Substitutions in a minibinder against a Flavobacterium lipocalin-like protein

The target was a lipocalin-like domain-containing protein from Flavobacterium sp.

Target sequence: MKNLFYIFFSFLLFSCSGDDANSSVDPIHNPSFSVDFLLNRWSFDKVTLNGTSFGYQNQPNCLKDGFAFLNNPGQVRQYEEQIFTNEDCSANNLNLEWKINEDTISFFFGNQLVLDYKVISLTQDKFVYSYYADINNDNIKDNVTVEAVPYY

Starting binder sequence: SFFKEILKKLKKVKKEFKELKEAGDEEEALKLVEKLIPAMILYFQRYKIYDNFENDDDDDDDDDDDDELMNDVLSVLTSLLSEFKEVLEEAQ

In silico complex, binder last:
Amino acid sequence: MKNLFYIFFSFLLFSCSGDDANSSVDPIHNPSFSVDFLLNRWSFDKVTLNGTSFGYQNQPNCLKDGFAFLNNPGQVRQYEEQIFTNEDCSANNLNLEWKINEDTISFFFGNQLVLDYKVISLTQDKFVYSYYADINNDNIKDNVTVEAVPYY
Amino acid sequence: SFFKEILKKLKKVKKEFKELKEAGDEEEALKLVEKLIPAMILYFQRYKIYDNFENDDDDDDDDDDDDELMNDVLSVLTSLLSEFKEVLEEAQ
Repeated sequence: MKNLFYIFFSFLLFSCSGDDANSSVDPIHNPSFSVDFLLNRWSFDKVTLNGTSFGYQNQPNCLKDGFAFLNNPGQVRQYEEQIFTNEDCSANNLNLEWKINEDTISFFFGNQLVLDYKVISLTQDKFVYSYYADINNDNIKDNVTVEAVPYY
Repeated sequence: SFFKEILKKLKKVKKEFKELKEAGDEEEALKLVEKLIPAMILYFQRYKIYDNFENDDDDDDDDDDDDELMNDVLSVLTSLLSEFKEVLEEAQ
């Protein structure tokens, strides 16, 4: 009983929102936004960290950092992120599975929930989402809001 | 600094993982991997955001130590994620 919730501690213990993610077999459950608009390639535009905003800085002279949501028939729902670093534009890739419950996009590595985005706004031209996480390793969750635009 | 602390933690993880692999303790190596992956993925995604936000207030000295530490963190993190992916694939 309590051990099932304990298993969901798998990251940061406090990242569990208290929601029971096992209650539905529908990986895209009652979305509060257009999934069709989500299924796009995005780049980072603006970040707000604890109320302070800045423009996202890509690695100079490299391709833009970005991510994509995919839902191809016959495949699991893929999230693909690519970040470029260093002067040689080294590509760093991250692949996760995503699921949706209402206004929340949940990301999984295998059976482990690793991160939730709360969708604030989604149109064809802008994706705004937020999450809580300890990004500076001070044991305090930060409120991060990201405004992304189509990669084009 | 933040990057120094992260790098120190990653080096400890790397040492522990190496010792488990050399001892042939595949079950404990897998447990370590599964425990750490969520935190490591969060650092991967957010450390650029944190770097974008943190002031480089190095007044006159033009000290590049933080940039070198950041590159070191990314290098170790990427290497460990690659090794951890191999462990997860073997466990499948």

All structures, and all gains, losses and neutral effects, were computational estimates rather than measurements.

The first candidate introduced F2M, I41W and K48M into the starting binder, the initial reference. In helix 1, F2 touched target N136 and N137. In helix 2, I41 lay against target L94, L96, F109 and V114, and K48 paired with target D65. Modeling suggested that the binder lost affinity. No reliable pose emerged; tryptophan may have crowded the hydrophobic patch, but no single substitution could be blamed.

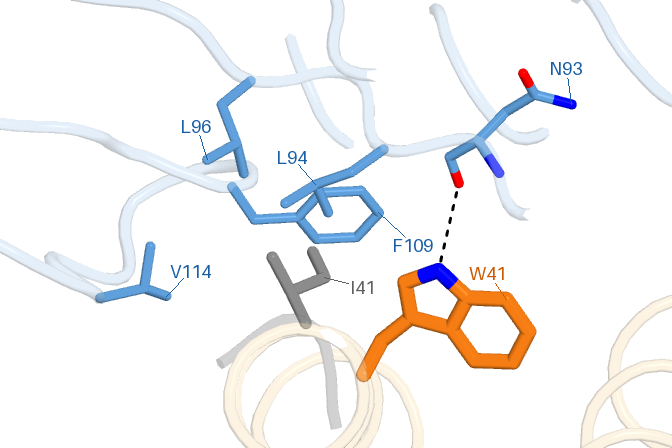
I41W near target L94, L96, F109 and V114, with the old side chain gray, the new one orange and target residues blue. Each close-up shows one of several predicted models, with close polar atoms joined by dashes; some don't hold up in repeat predictions, and the text doesn't count them.

K48R alone changed the lysine that paired with target D65 and contacted target I83 and F84. In predicted binding, it was neither a gain nor a loss, and it was not kept. Arginine rested against target Y56 instead, suggesting that positive charge mattered more than a particular partner.

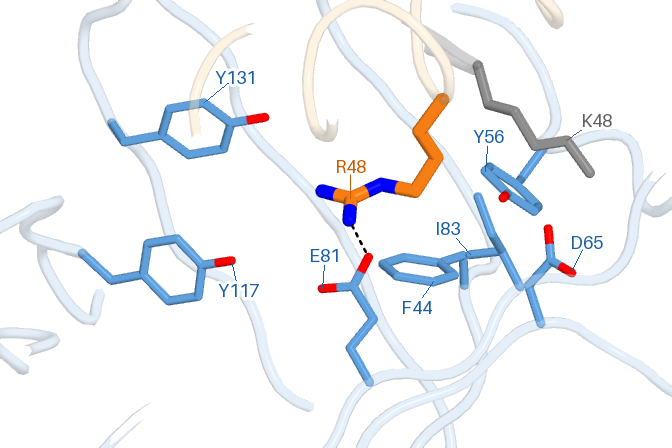
K48R near target Y56, D65, E81 and I83.

F44Y added a hydroxyl to the helix 2 ring lying on target N92, N93 and L94. It was expected to leave binding about the same, and the reference stood. Tyrosine hydrogen-bonded to the target N92 backbone, but binder I41 and Q45 lost contacts, possibly cancelling the benefit.

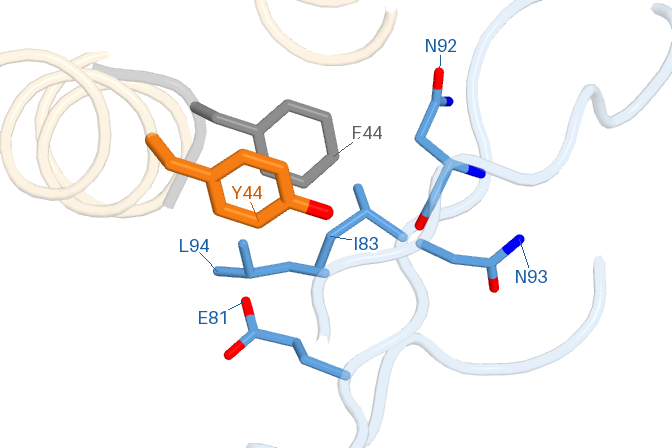
F44Y near target E81, I83, N92 and L94.

S75K replaced a helix 3 serine that had no persistent target contact. The candidate was predicted to bind more tightly and became the reference. Lysine only grazed target S90 and N92, so attraction to the nearby acidic target residues E87 and D88 may have contributed.

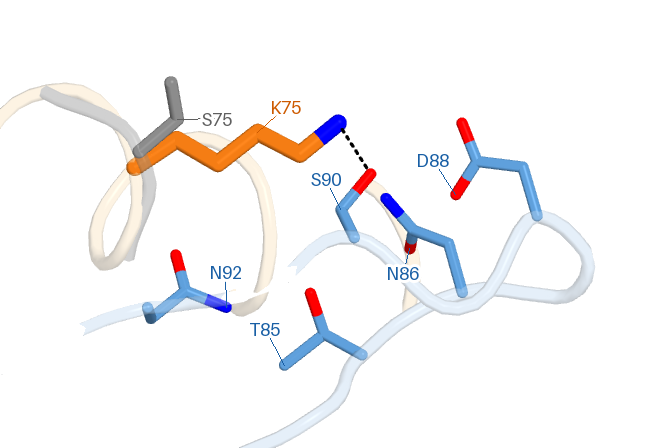
S75K near target D88, S90 and N92, with the old binder overlaid on the new pose.

F44R replaced the binder ring, which now lay against target E81, I83 and L94. Modeling indicated a loss of affinity, so phenylalanine stayed. Arginine formed a salt bridge with target E81 and a hydrogen bond to the target N92 backbone, which in this setting perhaps did not repay the loss of aromatic packing.

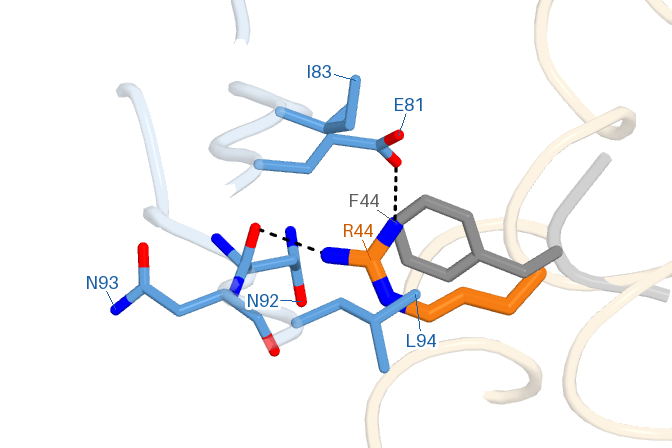
F44R near target E81, I83, N92 and L94.

K9F altered a helix 1 position with no regular target partner. In predicted binding, it was a step backward. Phenylalanine also found no partner, but the pose moved and binder F53 left target T52. Local contacts did not explain the result.

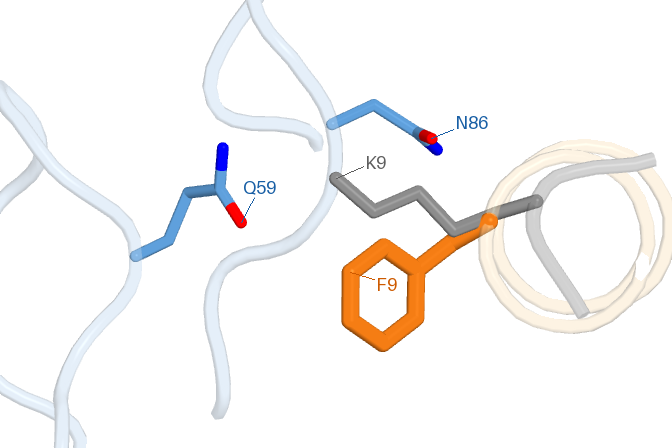
K9F with target Q59 and N86, the old binder overlaid on the new pose.

K48D reversed the charge of a residue that now paired with target E81 and touched target I83. It was expected to make binding much weaker. The complex could not be modeled reliably, plausibly because aspartate was repelled by target E81 and D65.

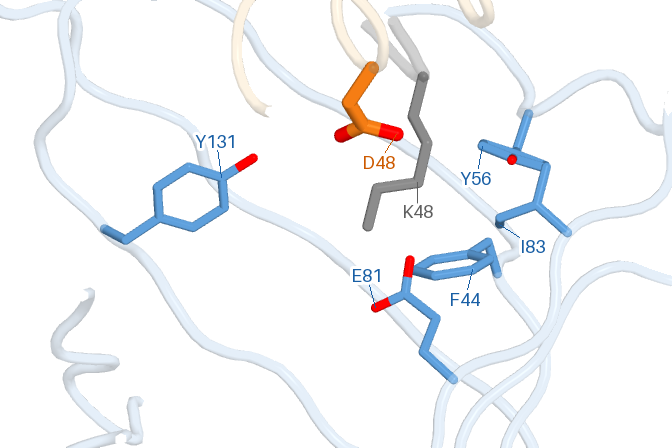
K48D overlaid on the reference pose, near target Y56, E81 and I83.

L42F enlarged a helix 2 residue that only brushed target A133 and D134. The candidate was predicted to bind more weakly than the reference. Its placement was uncertain; there may have been too little room for a rigid ring.

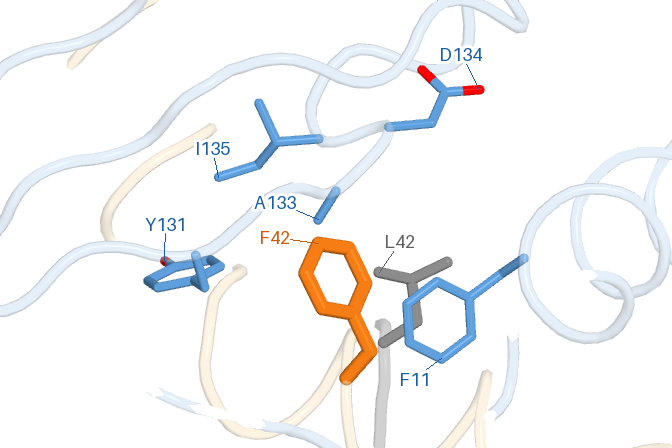
L42F near target Y131, A133, D134 and I135.

The next candidate combined K8M, R46M and L81V. Binder K8 had no stable contact, R46 hydrogen-bonded to the target I135 backbone, and L81 touched target F109. Modeling suggested a large loss of affinity and gave no dependable pose. Methionine could not donate arginine's hydrogen bond and valine had less reach than leucine, but their effects were not separated.

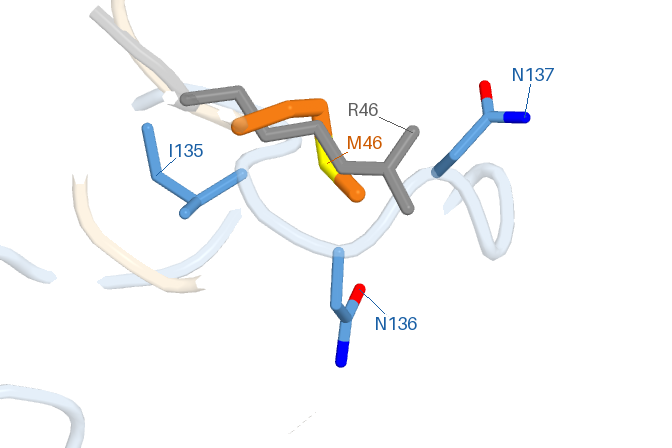
R46M overlaid on the reference pose, near target I135, N136 and N137.

F44A removed the binder ring from target E81, I83 and L94. In computed binding, this was a setback. No clear pose was obtained, and a methyl group was probably too small to cover that surface.

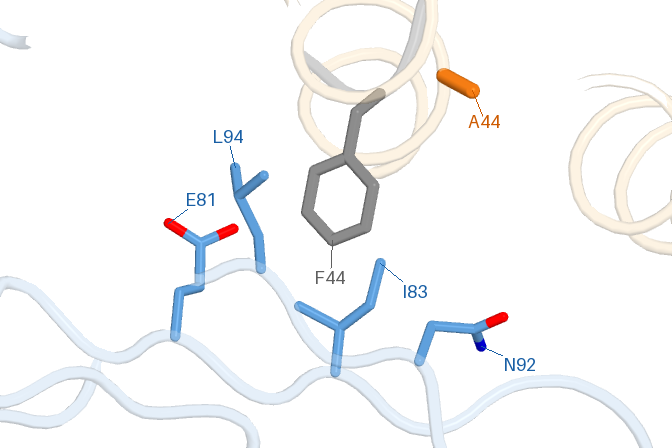
F44A near target E81, I83 and L94.

A39W, I49W and K75T came together. Binder A39 made no lasting contact, I49 touched target V47 and I135, and K75 grazed target S90 and N92. The combination was expected to weaken binding. W49 reached target F44, V47, F54 and Y56, while W39 and T75 had no steady partners. Losing the favorable lysine may have outweighed the added aromatic contacts, although either tryptophan could also have been costly.

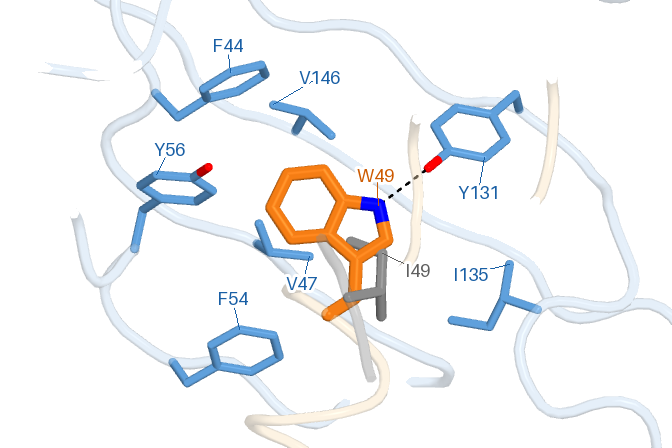
I49W near target F44, V47, F54 and Y56.

D51F replaced a helix 2 aspartate that lacked a consistent target contact. In predicted binding, it improved on the reference and was carried forward. Phenylalanine made no steady contact either, although binder F2, P38 and Q45 gained packing while Y47 and N52 lost some. The benefit was probably indirect, perhaps from removing a negative charge or a poor helix former.

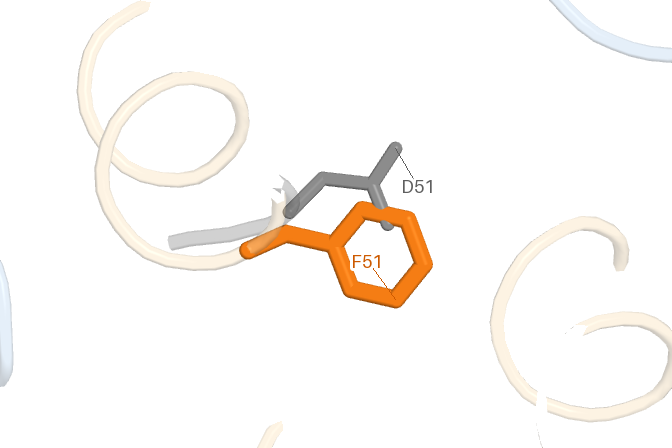
D51F, with no target residue close enough to be drawn.

F44R, N52A and D56N were then combined in helix 2. Binder F44 lay on target N92, N93 and L94, N52 hydrogen-bonded to the target Q57 backbone, and D56 had no regular partner. This candidate was predicted to bind more tightly and became the reference. In a shifted pose, R44 again bonded to target E81 and N92, A52 sat against target F54 and Y56, and N56 touched target F54 and bonded to the target G55 backbone. Since F44R alone had been unfavorable earlier, either the other substitutions outweighed it or the new setting suited arginine better.

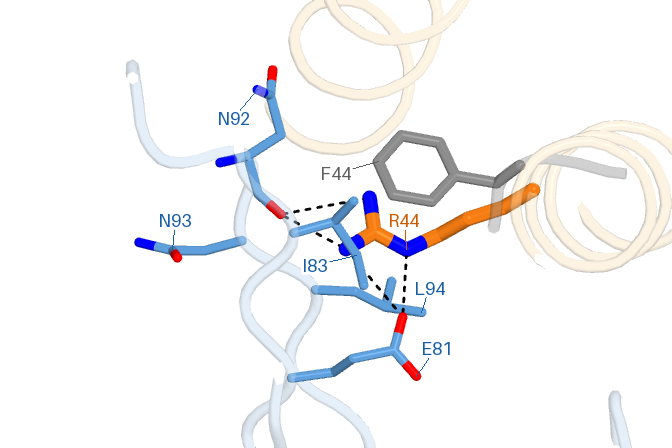
F44R near target E81, N92 and L94.

L74I altered a helix 3 leucine resting on target I83, T85 and N92. Modeling suggested that affinity fell. Isoleucine no longer reached target I83, the pose moved, and binder Q45 lost its hydrogen bond to target Y131. Branching closer to the backbone apparently fitted this surface less well.

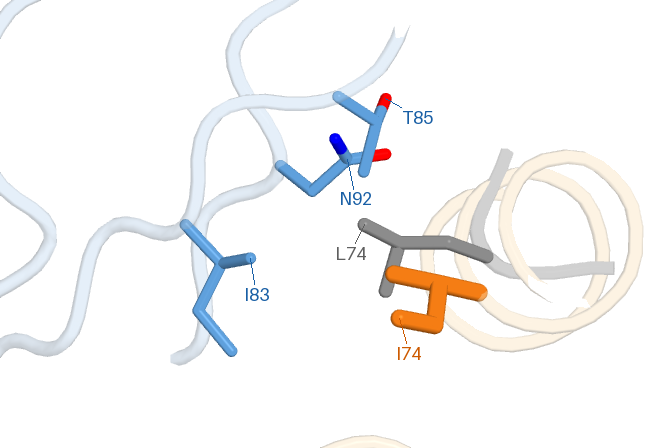
L74I near target I83, T85 and N92.

P38E replaced the helix 2 proline that lay against target Q112. In predicted binding, it was a large step backward. Glutamate only skimmed that residue, and the binder shifted, breaking the salt bridges that K75 had by then formed with target E87 and D88. Proline may have shaped the helix in a way that supported distant contacts.

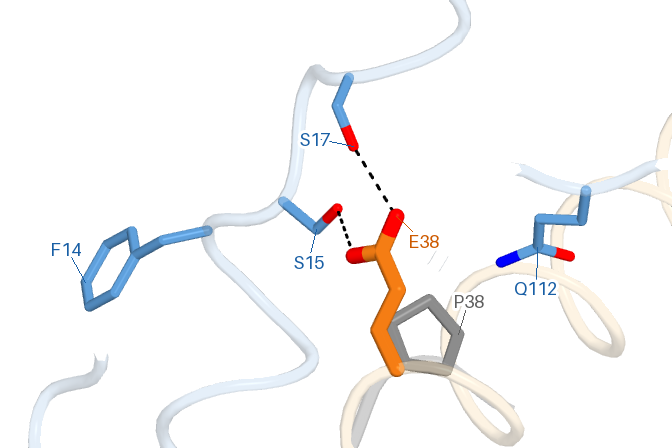
P38E near target F14, S15, S17 and Q112.

K48Y replaced the lysine that paired with target E81 and touched target F44 and I83. It was expected to make binding much weaker. Tyrosine kept those neighbors and added target Y56, but offered target E81 only a hydrogen bond. This again pointed to a need for positive charge.

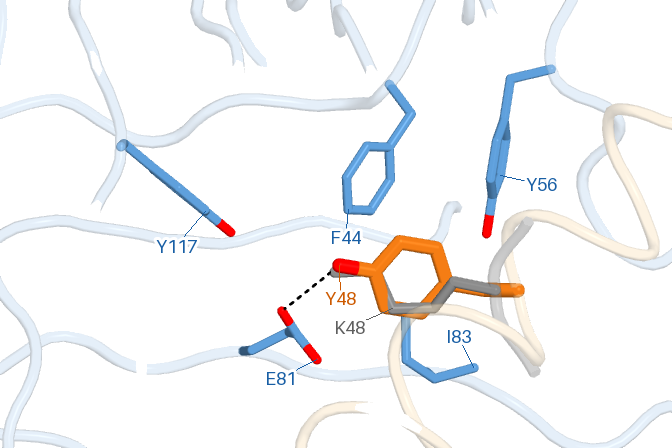
K48Y near target F44, Y56, E81 and I83.

L36Q, R44L and L74I were introduced together. Binder L36 had no persistent target contact, R44 bonded to target E81 and N92, and L74 touched target I83, T85 and N92. The candidate was predicted to bind far more weakly than the reference and could not be placed reliably. L74I had already been unfavorable alone; losing the salt bridge or disturbing the binder's fold with L36Q may have added to the cost.

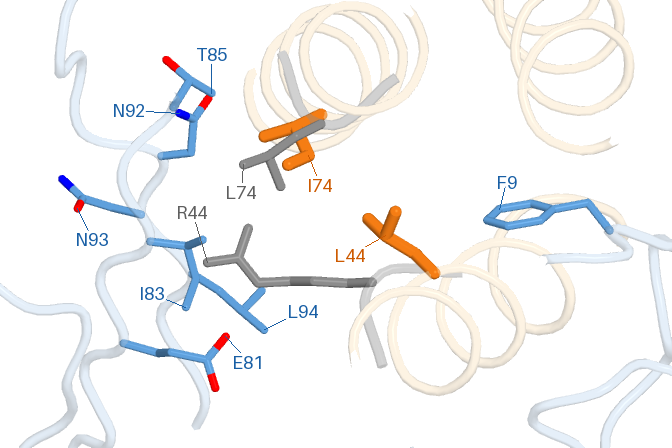
L74I and R44L overlaid on the reference pose, near target E81, I83, T85, N92 and L94.

Q45N shortened the helix 2 amide that hydrogen-bonded to target Y131. Modeling indicated a large loss of affinity. Asparagine still touched the ring but lost the bond, and in the altered pose binder R46 lost its salt bridge to target D134 and its hydrogen bond to target N137. Glutamine's extra methylene probably supplied the necessary reach.

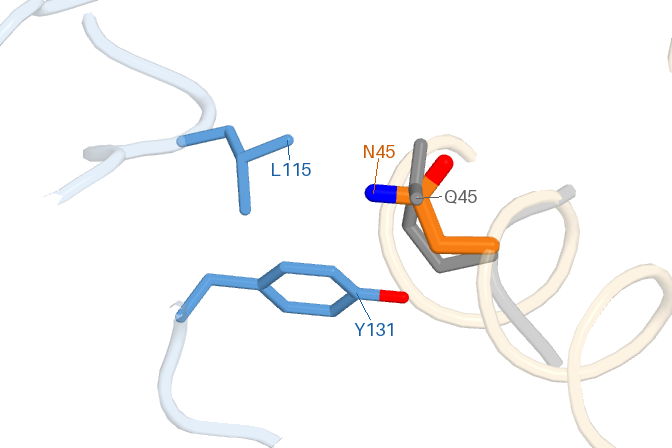
Q45N near target L115 and Y131.

The best design carried F44R, D51F, N52A, D56N and S75K, and was predicted to bind far more tightly than the starting binder.

Final binder sequence: SFFKEILKKLKKVKKEFKELKEAGDEEEALKLVEKLIPAMILYRQRYKIYFAFENNDDDDDDDDDDDELMNDVLKVLTSLLSEFKEVLEEAQ

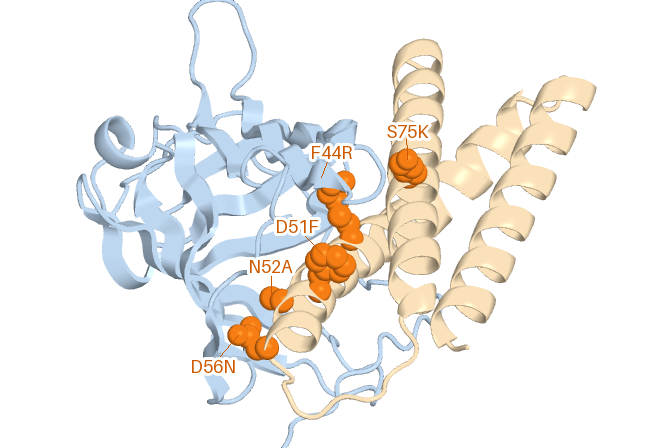
The final complex, with the target pale blue, the binder pale orange and side chains that differ from the start as orange spheres.

Overall, the predictions favored an interface carried by binder helix 2 and supported by helix 3. They favored positive side chains facing the target's acidic residues: lysine or arginine at 48 near target E81, K75 near target E87 and D88, and, on less direct evidence, R46 near target D134. Binder position 44 suited an aromatic ring, with arginine succeeding only alongside other substitutions, and position 45 suited an amide long enough to bond to target Y131.

For packing, the models preferred binder P38 against target Q112, L74 against target I83, and leucine over phenylalanine at 42. The best design also placed I41 on target L94 and V114, I49 on target V47, and A52, F53 and N56 around target F54, although none of these was tested alone. The predictions argued against acidic or neutral residues at binder position 48, shortening 44 or 45, glutamate at 38, and assuming that a bulkier side chain with more contacts would bind better.